Scientist: The target is a DUF2018 domain-containing protein: MITFNFDKEYTTTPYARNEEHDKEKNGKDFEENYLSKWINEKREVLIKVDNLELPFSDSFVDASFCKLIRQDKELFNKYIKIDDKTEDEKDLLNTIKEVLARQ

The starting antibody Fv is: VH: EVQLVESGGGLVKPGGSLRLSCAASGFTFHRYFMHWVRQTPEKRLEWVATIYKGRKYIYFPDSVKGRFTISRDNAKNSLYLQMNSLRAEDTAVYYCARGSPDYNPRLLFTMAVWGQGTTVTVSS VL: DIVMTQTPLSLSVTPGQPASISCKSSQRLSGSTPYGGLNWYLQKPGQSPQLLIYYVSKRFSGVPDRFSGSGSGTDFTLKISRVEAEDVGVYYCMQSQPRQNTFGGGTKVEIK

Folding the sequences together gives this model.
Amino acid sequence: MITFNFDKEYTTTPYARNEEHDKEKNGKDFEENYLSKWINEKREVLIKVDNLELPFSDSFVDASFCKLIRQDKELFNKYIKIDDKTEDEKDLLNTIKEVLARQ
Amino acid sequence: EVQLVESGGGLVKPGGSLRLSCAASGFTFHRYFMHWVRQTPEKRLEWVATIYKGRKYIYFPDSVKGRFTISRDNAKNSLYLQMNSLRAEDTAVYYCARGSPDYNPRLLFTMAVWGQGTTVTVSS
Amino acid sequence: DIVMTQTPLSLSVTPGQPASISCKSSQRLSGSTPYGGLNWYLQKPGQSPQLLIYYVSKRFSGVPDRFSGSGSGTDFTLKISRVEAEDVGVYYCMQSQPRQNTFGGGTKVEIK
Repeated sequence: MITFNFDKEYTTTPYARNEEHDKEKNGKDFEENYLSKWINEKREVLIKVDNLELPFSDSFVDASFCKLIRQDKELFNKYIKIDDKTEDEKDLLNTIKEVLARQ
Repeated sequence: EVQLVESGGGLVKPGGSLRLSCAASGFTFHRYFMHWVRQTPEKRLEWVATIYKGRKYIYFPDSVKGRFTISRDNAKNSLYLQMNSLRAEDTAVYYCARGSPDYNPRLLFTMAVWGQGTTVTVSS
Repeated sequence: DIVMTQTPLSLSVTPGQPASISCKSSQRLSGSTPYGGLNWYLQKPGQSPQLLIYYVSKRFSGVPDRFSGSGSGTDFTLKISRVEAEDVGVYYCMQSQPRQNTFGGGTKVEIK
């Protein structure tokens, strides 16, 4: 299992849905180049998050985590784990739950 | 109609405390960044505090950090500023301001809607 | 902290003539992050401030097209192509970023 430190290895500002508002670090990019890549490679990943400058937005989470969970929740959970120790991690988990409930 | 109404201003001695309130209406309160901004007697504008959703995303400038606390009650559509250890330089009109919803991040830290302000005077 | 310096401190303008206000930052304002930027506010006499321009050059809803913003790096400008009587007040720039918002000292615009 790989540990991925989101705030160190990706961004401290996970707010944009796609490249329209952040060309490099956005929900679409994270889904395509990280989450989907790990799942396709059958790589188990623990995501840790701390010290964000901006919270995860509904738009970022909808375009990344929630997109894949809606497609296949069992497959997502097999490979992607989100830690639940920091306030940023708890906020991310709550945001995912809230966004999924709206659909 | 979107409205923000501040209250709780008054005269207070140096070292004292005040709690400001902002009543919000006309929008989905919990979805917005909320701000306090003050205007000094010299007409300078100074950002004082920001809060988003809950406790984690709370920001202050160094000038008030440790003395001021911001909070919100999403059930009552209310924003609060607790001001402790007040100093003469805290004398200002205090505005409540609403940020932007999350779908346009370029507006995120703007103050798009402002209240009318409440006056705080810190004097011996 | 980022310091924002506005010039001039005041402006007297004949109605219908252009006006230009400068705002300079003590540090480069990043163009690589979309979550901050340079904003402009107008405070009309007896009113609360109102947002005019965000993200350097974007007009906020309902703002007339005679207002335009420009600039990059440390140098930013607000232009009013034809000043009207309702444009009187104090103009403030503001830099914003996730943990810090800083206003300029203001520029008073009057009609002469």

Where do they meet?

Colleague: All structures and binding outcomes here are computed predictions, not measurements. H: and L: mark the heavy and light chains, each numbered sequentially; target residues have no prefix. CDR-H3 and CDR-L1 meet the target loop around Tyr15 and His21, while CDR-H2 covers a second loop at Leu54 and Pro55. Neighboring helices supply the acidic Asp58 and Asp88.

Scientist: Take H:Tyr52 to His, H:Lys56 to Arg, H:Tyr57 to Arg and L:Pro34 to Asn. Both tyrosines rest on Pro55, the lysine pairs with Asp88, and the proline touches His21 and Asp22. Is binding preserved, improved or reduced?

Colleague: Reduced, in the prediction. No reliable pose emerges, so lost aromatic packing is only a possible cause.

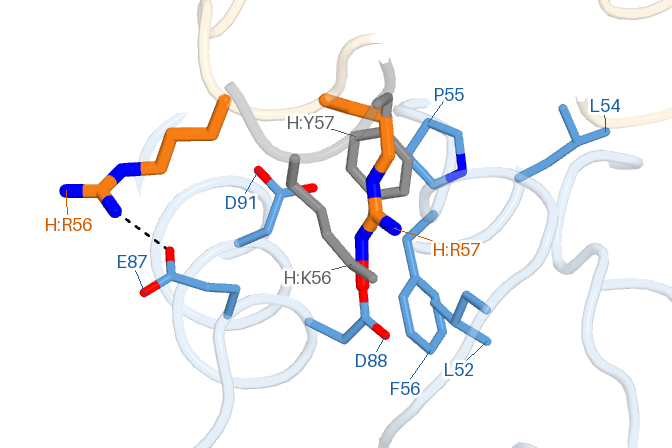
H:Tyr57 to Arg and H:Lys56 to Arg near Pro55 and Asp88, with old side chains gray, new ones orange and target residues blue. The close-ups each come from a single predicted structure, whose polar contacts are dashed; only those that persist from model to model count as bonds in the text.

Scientist: H:Asp102 and H:Leu108 touch Tyr15, the former close to Asp58, while H:Arg106 and L:Pro34 touch His21. Do H:Asp102 to Tyr, H:Arg106 to Gln, H:Leu108 to Val and L:Pro34 to Lys leave binding unchanged?

Colleague: Yes, predicted binding is about unchanged. H:Tyr102 reaches Pro55 and L:Lys34 pairs with Asp22, but H:Gln106 and H:Val108 lose contact. Gains and losses may cancel.

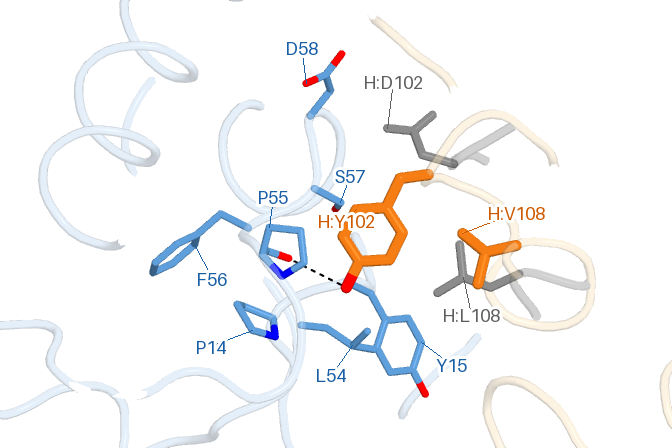
H:Asp102 to Tyr and H:Leu108 to Val near Tyr15, Leu54 and Pro55.

Scientist: Classify the mutant with H:Lys56 to Arg, H:Asp102 to Gly, H:Tyr103 to Trp and H:Asn104 to Glu. The first two start beside Asp88 and Asp58 respectively; the others graze His21.

Colleague: Affinity-enhancing as modelled, so it carries forward. H:Arg56 keeps the Asp88 salt bridge and adds Leu52 and Glu87. The backbones of H:Gly102 and H:Trp103 hydrogen-bond to Asp58 and Ser59 respectively, while H:Glu104 has no stable partner. Relieving repulsion near Asp58 may contribute.

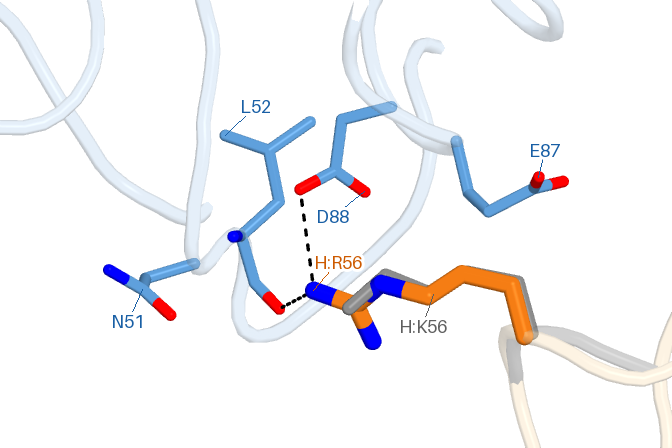
H:Lys56 to Arg near Leu52, Glu87 and Asp88.

Scientist: Would H:Tyr52 to Asn, H:Lys53 to Arg, L:Tyr35 to Asn and L:Tyr55 to Val be a step backward? In that order, the originals contact Pro55, Asp91, Leu54 and His21.

Colleague: Yes, predicted binding worsens greatly. There is no trustworthy pose to inspect, but removing these rings plausibly weakens packing on both loops.

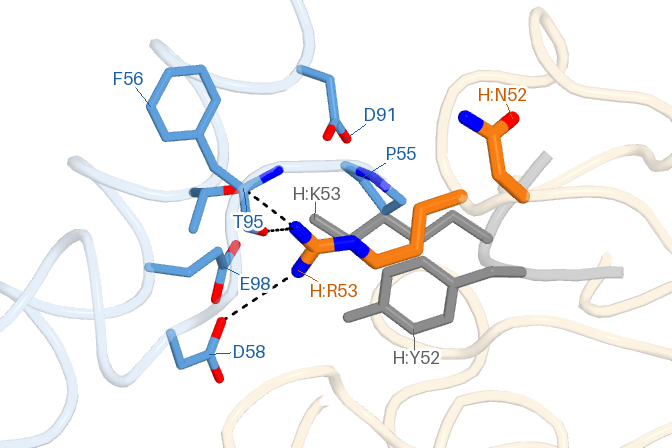
H:Lys53 to Arg and H:Tyr52 to Asn near Pro55 and Asp91.

Scientist: H:Tyr52 rests on Pro55, and H:Arg106 hydrogen-bonds to His21. Where does the mutant with H:Tyr52 to Trp and H:Arg106 to Asp stand against the best design so far?

Colleague: Ahead in the predictions, and both mutations stay. H:Trp52 keeps Pro55 and hydrogen-bonds to Asp91. H:Asp106 still holds His21, though near the like-charged Glu20. The larger ring may fit better, but its effect is not isolated.

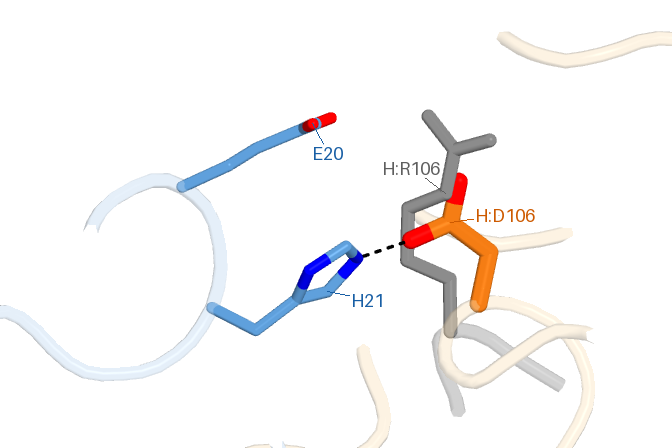
H:Arg106 to Asp beside Glu20 and His21.

Scientist: Consider H:Glu104 to Asp, H:Asp106 to Leu, L:Pro34 to Val and L:Pro98 to Arg. The glutamate brushes Ser59, the aspartate holds His21, and both prolines touch Leu54. Is this a stronger binder?

Colleague: No, it is predicted to be weaker. H:Leu106 and L:Val34 only skim the target, and the other two find no lasting contact. Lost proline packing and the missing His21 hydrogen bond could both matter.

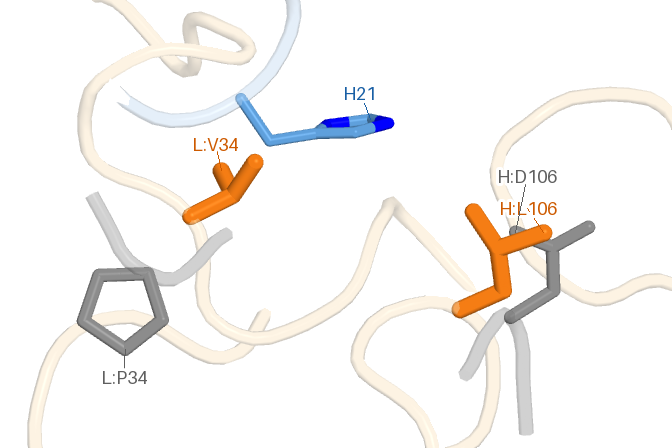
L:Pro34 to Val and H:Asp106 to Leu near His21, with the old binder overlaid on the new pose.

Scientist: H:Asp106 and L:Tyr55 touch His21, H:Phe109 covers Leu54, and the L:Tyr35 backbone bonds to Tyr15. Is binding preserved, improved or reduced following H:Asp106 to Ser, H:Phe109 to His, L:Tyr35 to Ser and L:Tyr55 to Ala?

Colleague: Sharply reduced, as computed. None of the replacements keeps a stable contact, suggesting that these smaller side chains cannot reach the loops.

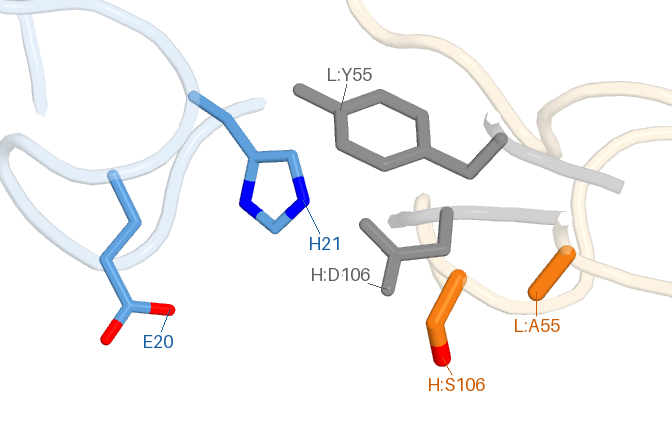
H:Asp106 to Ser and L:Tyr55 to Ala near Glu20 and His21.

Scientist: Do H:Arg31 to Ser, H:Trp52 to Tyr, H:Trp103 to Tyr and H:Asp106 to Tyr leave binding unchanged? H:Arg31 faces the like-charged Arg102, H:Trp52 contacts Pro55 and Asp91, H:Trp103 lies against Asp58 and Arg102, and H:Asp106 holds His21.

Colleague: No, predicted binding falls steeply. The tyrosines keep Pro55, Ser59 and His21, but the hydrogen bonds to Asp91 and His21 go, as does packing against Asp58 and Arg102. Together, these losses probably outweigh any relief of repulsion.

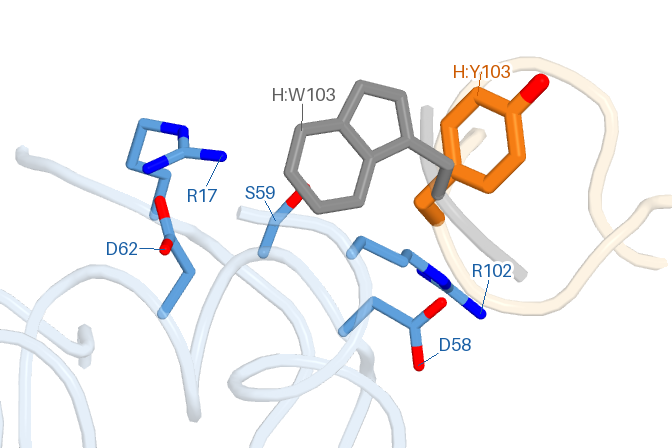
H:Trp103 to Tyr near Asp58, Ser59 and Arg102.

Scientist: H:Phe33 touches Pro55, L:Ser32 has no stable partner, L:Thr33 grazes Asp22, and L:Pro34 meets Thr13, Tyr15 and Leu54. How would you classify H:Phe33 to Trp, L:Ser32 to Asp, L:Thr33 to Lys and L:Pro34 to Val?

Colleague: Affinity-enhancing by prediction, making this the best design so far. H:Trp33 adds a hydrogen bond to Tyr15, L:Lys33 pairs with Asp22, and L:Val34 bonds backbone to backbone with His21. L:Asp32 merely brushes that loop. The new polar links may anchor it better; tryptophan offers a ring NH that phenylalanine lacks.

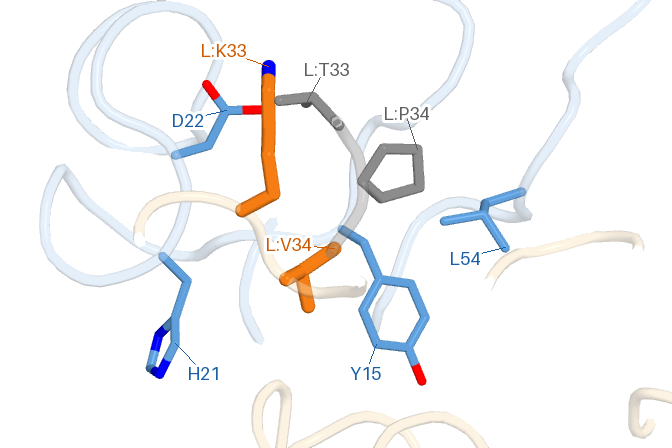
L:Pro34 to Val and L:Thr33 to Lys near Tyr15, His21 and Asp22, with the old binder overlaid on the new pose.

Scientist: Would H:Arg31 to Glu, H:Arg55 to Gly, H:Pro101 to Asp and H:Asp106 to His be a step backward? H:Arg31 still faces Arg102, H:Arg55 is unengaged, H:Pro101 skims Tyr15, and H:Asp106 touches His21.

Colleague: No, a predicted step forward, and all are kept. H:Glu31 forms a salt bridge with Arg102, H:Gly55 stays unengaged, H:Asp101 grazes Asp58, and H:His106 rests on His21. Turning repulsion into attraction may help, as may a new bridge from H:Arg56 to Asp91.

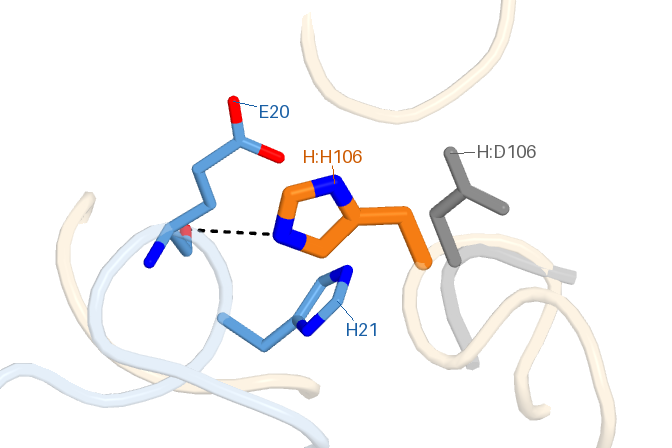
H:Asp106 to His beside Glu20 and His21.

Scientist: H:Trp52 and H:Tyr57 cover Pro55, H:Arg56 pairs with Asp88 and Asp91, and H:Gly102 bonds to Ser59. Where do H:Trp52 to Asn, H:Arg56 to Lys, H:Tyr57 to Arg and H:Gly102 to Tyr leave the binder?

Colleague: Far behind the best design so far in predicted binding. Its placement is uncertain, though stripping the CDR-H2 rings is again a plausible cause.

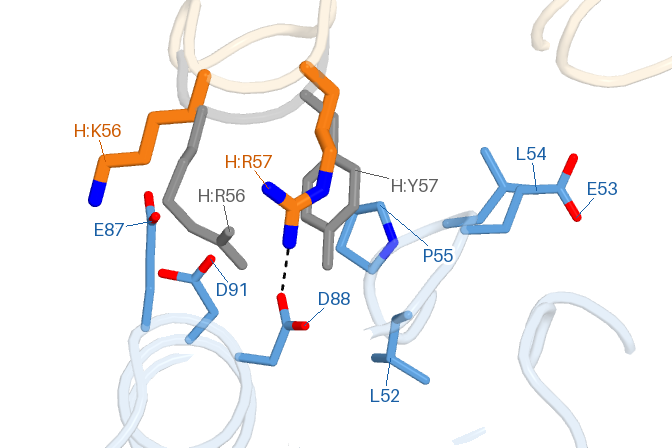
H:Tyr57 to Arg and H:Arg56 to Lys near Pro55, Asp88 and Asp91.

Scientist: Take H:Trp103 to Asn, H:Glu104 to Asn, H:Pro105 to Val and L:Tyr35 to Asn. The tryptophan spans Asp58, Asp62, Val99 and Arg102, and the glutamate brushes His21. The proline contacts Tyr15, Ala16, His21 and Ser59, and the tyrosine covers Leu54. Is this mutant stronger?

Colleague: No, it is expected to bind far more weakly. H:Asn103 only hydrogen-bonds to Arg102, H:Val105 keeps just Tyr15 and His21, and the other asparagines make little or no contact. The H:Glu31 salt bridge also disappears. Diminished packing is a likely cause.

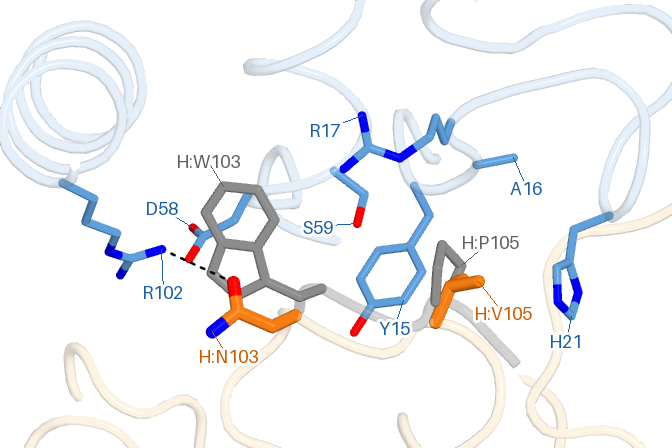
H:Trp103 to Asn and H:Pro105 to Val near Tyr15, His21, Asp58 and Arg102.

Scientist: H:Tyr57 lies along Leu52 through Pro55 and bonds to Asp88, H:Trp103 spans the helices, L:Asp32 skims Asp22, and L:Val34 holds Tyr15 and His21. Is binding preserved, improved or reduced after H:Tyr57 to Val, H:Trp103 to Val, L:Asp32 to Ile and L:Val34 to Leu?

Colleague: Greatly reduced, as modelled. H:Val57 retains only Pro55, and the rest at most graze the target. Hydrophobicity alone apparently cannot replace the rings' reach and hydrogen bonds.

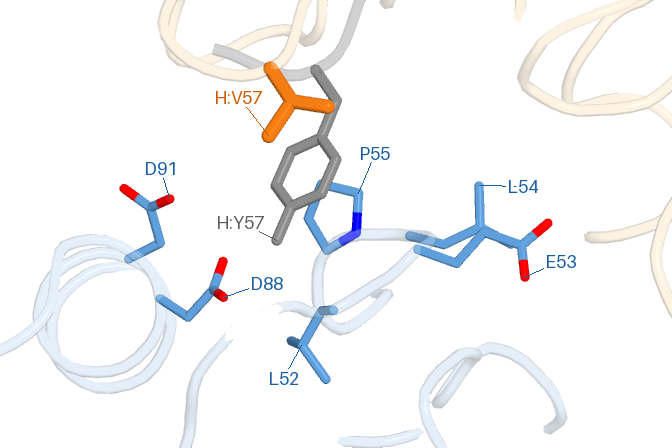
H:Tyr57 to Val near Leu54, Pro55 and Asp88.

Scientist: Do H:Trp52 to Tyr and L:Asp32 to Lys leave binding unchanged? The tryptophan lies against Pro55 and Asp91; the aspartate brushes His21 through Lys23.

Colleague: No, computed binding goes down. Yet H:Tyr52 keeps both partners and hydrogen-bonds to Asp91, while L:Lys32 pairs with Glu24. Those contacts don't explain the drop, though H:Trp33 losing Tyr15 might.

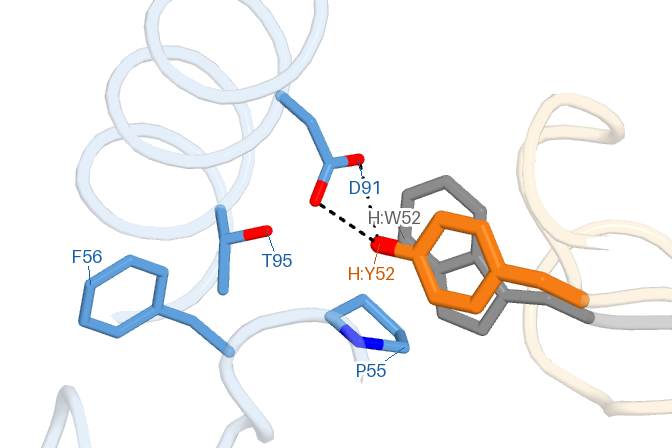
H:Trp52 to Tyr near Pro55 and Asp91.

Scientist: Classify H:Glu31 to Lys, H:Trp103 to Tyr, L:Asp32 to Lys and L:Lys58 to Asn. Both heavy-chain originals contact Arg102, L:Asp32 grazes Lys23, and L:Lys58 is unengaged.

Colleague: Neutral in the predictions, so it is not adopted. H:Lys31 and L:Asn58 lack stable partners, H:Tyr103 lies against Asp58, Asp62 and Arg102, and L:Lys32 pairs with Glu24. H:Asp101 takes over the Arg102 salt bridge, perhaps compensating.

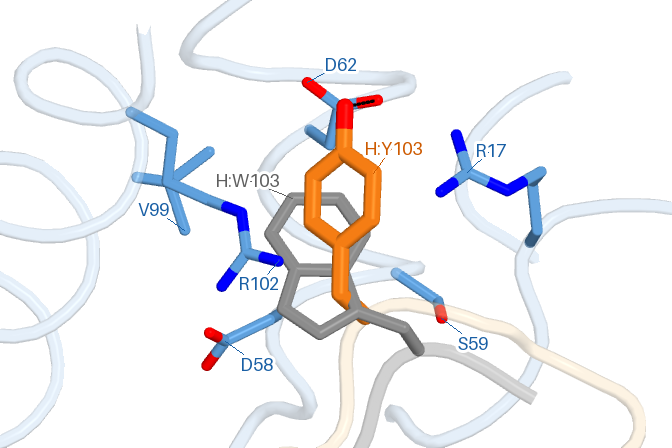
H:Trp103 to Tyr near Asp58, Asp62 and Arg102.

Scientist: Which design is best overall?

Colleague: The one carrying H:Glu31, H:Trp33, H:Trp52, H:Gly55, H:Arg56, H:Asp101, H:Gly102, H:Trp103, H:Glu104, H:His106, L:Asp32, L:Lys33 and L:Val34. It is predicted to bind far better than the start, with a confidently modelled interface: VH: EVQLVESGGGLVKPGGSLRLSCAASGFTFHEYWMHWVRQTPEKRLEWVATIWKGGRYIYFPDSVKGRFTISRDNAKNSLYLQMNSLRAEDTAVYYCARGSDGWEPHLLFTMAVWGQGTTVTVSS VL: DIVMTQTPLSLSVTPGQPASISCKSSQRLSGDKVYGGLNWYLQKPGQSPQLLIYYVSKRFSGVPDRFSGSGSGTDFTLKISRVEAEDVGVYYCMQSQPRQNTFGGGTKVEIK

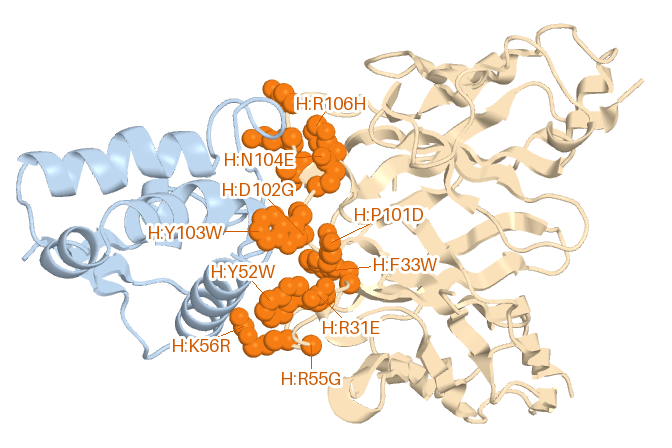
The final complex, with the target pale blue, the binder pale orange and side chains that differ from the start as orange spheres.

Scientist: What does this target want from a binder?

Colleague: The predictions favor broad aromatic cover over Leu54 and Pro55, supplied by H:Trp33, H:Trp52, H:Tyr57, H:Phe109 and L:Tyr35. Against the helices, they favor H:Gly102 followed by a large ring, preferably H:Trp103, though tyrosine is tolerated in one combination. H:Pro105 and L:Val34 fit against Tyr15 and His21.

They also favor complementary charges: H:Arg56 for Asp88 and Asp91, H:Lys53 for Asp58, L:Lys33 for Asp22, and an acid near Arg102. Because mutations come in groups, each residue's share remains an inference. The clearest thing to avoid is trading interface aromatics for small or charged side chains: every mutant that does so has weaker predicted binding.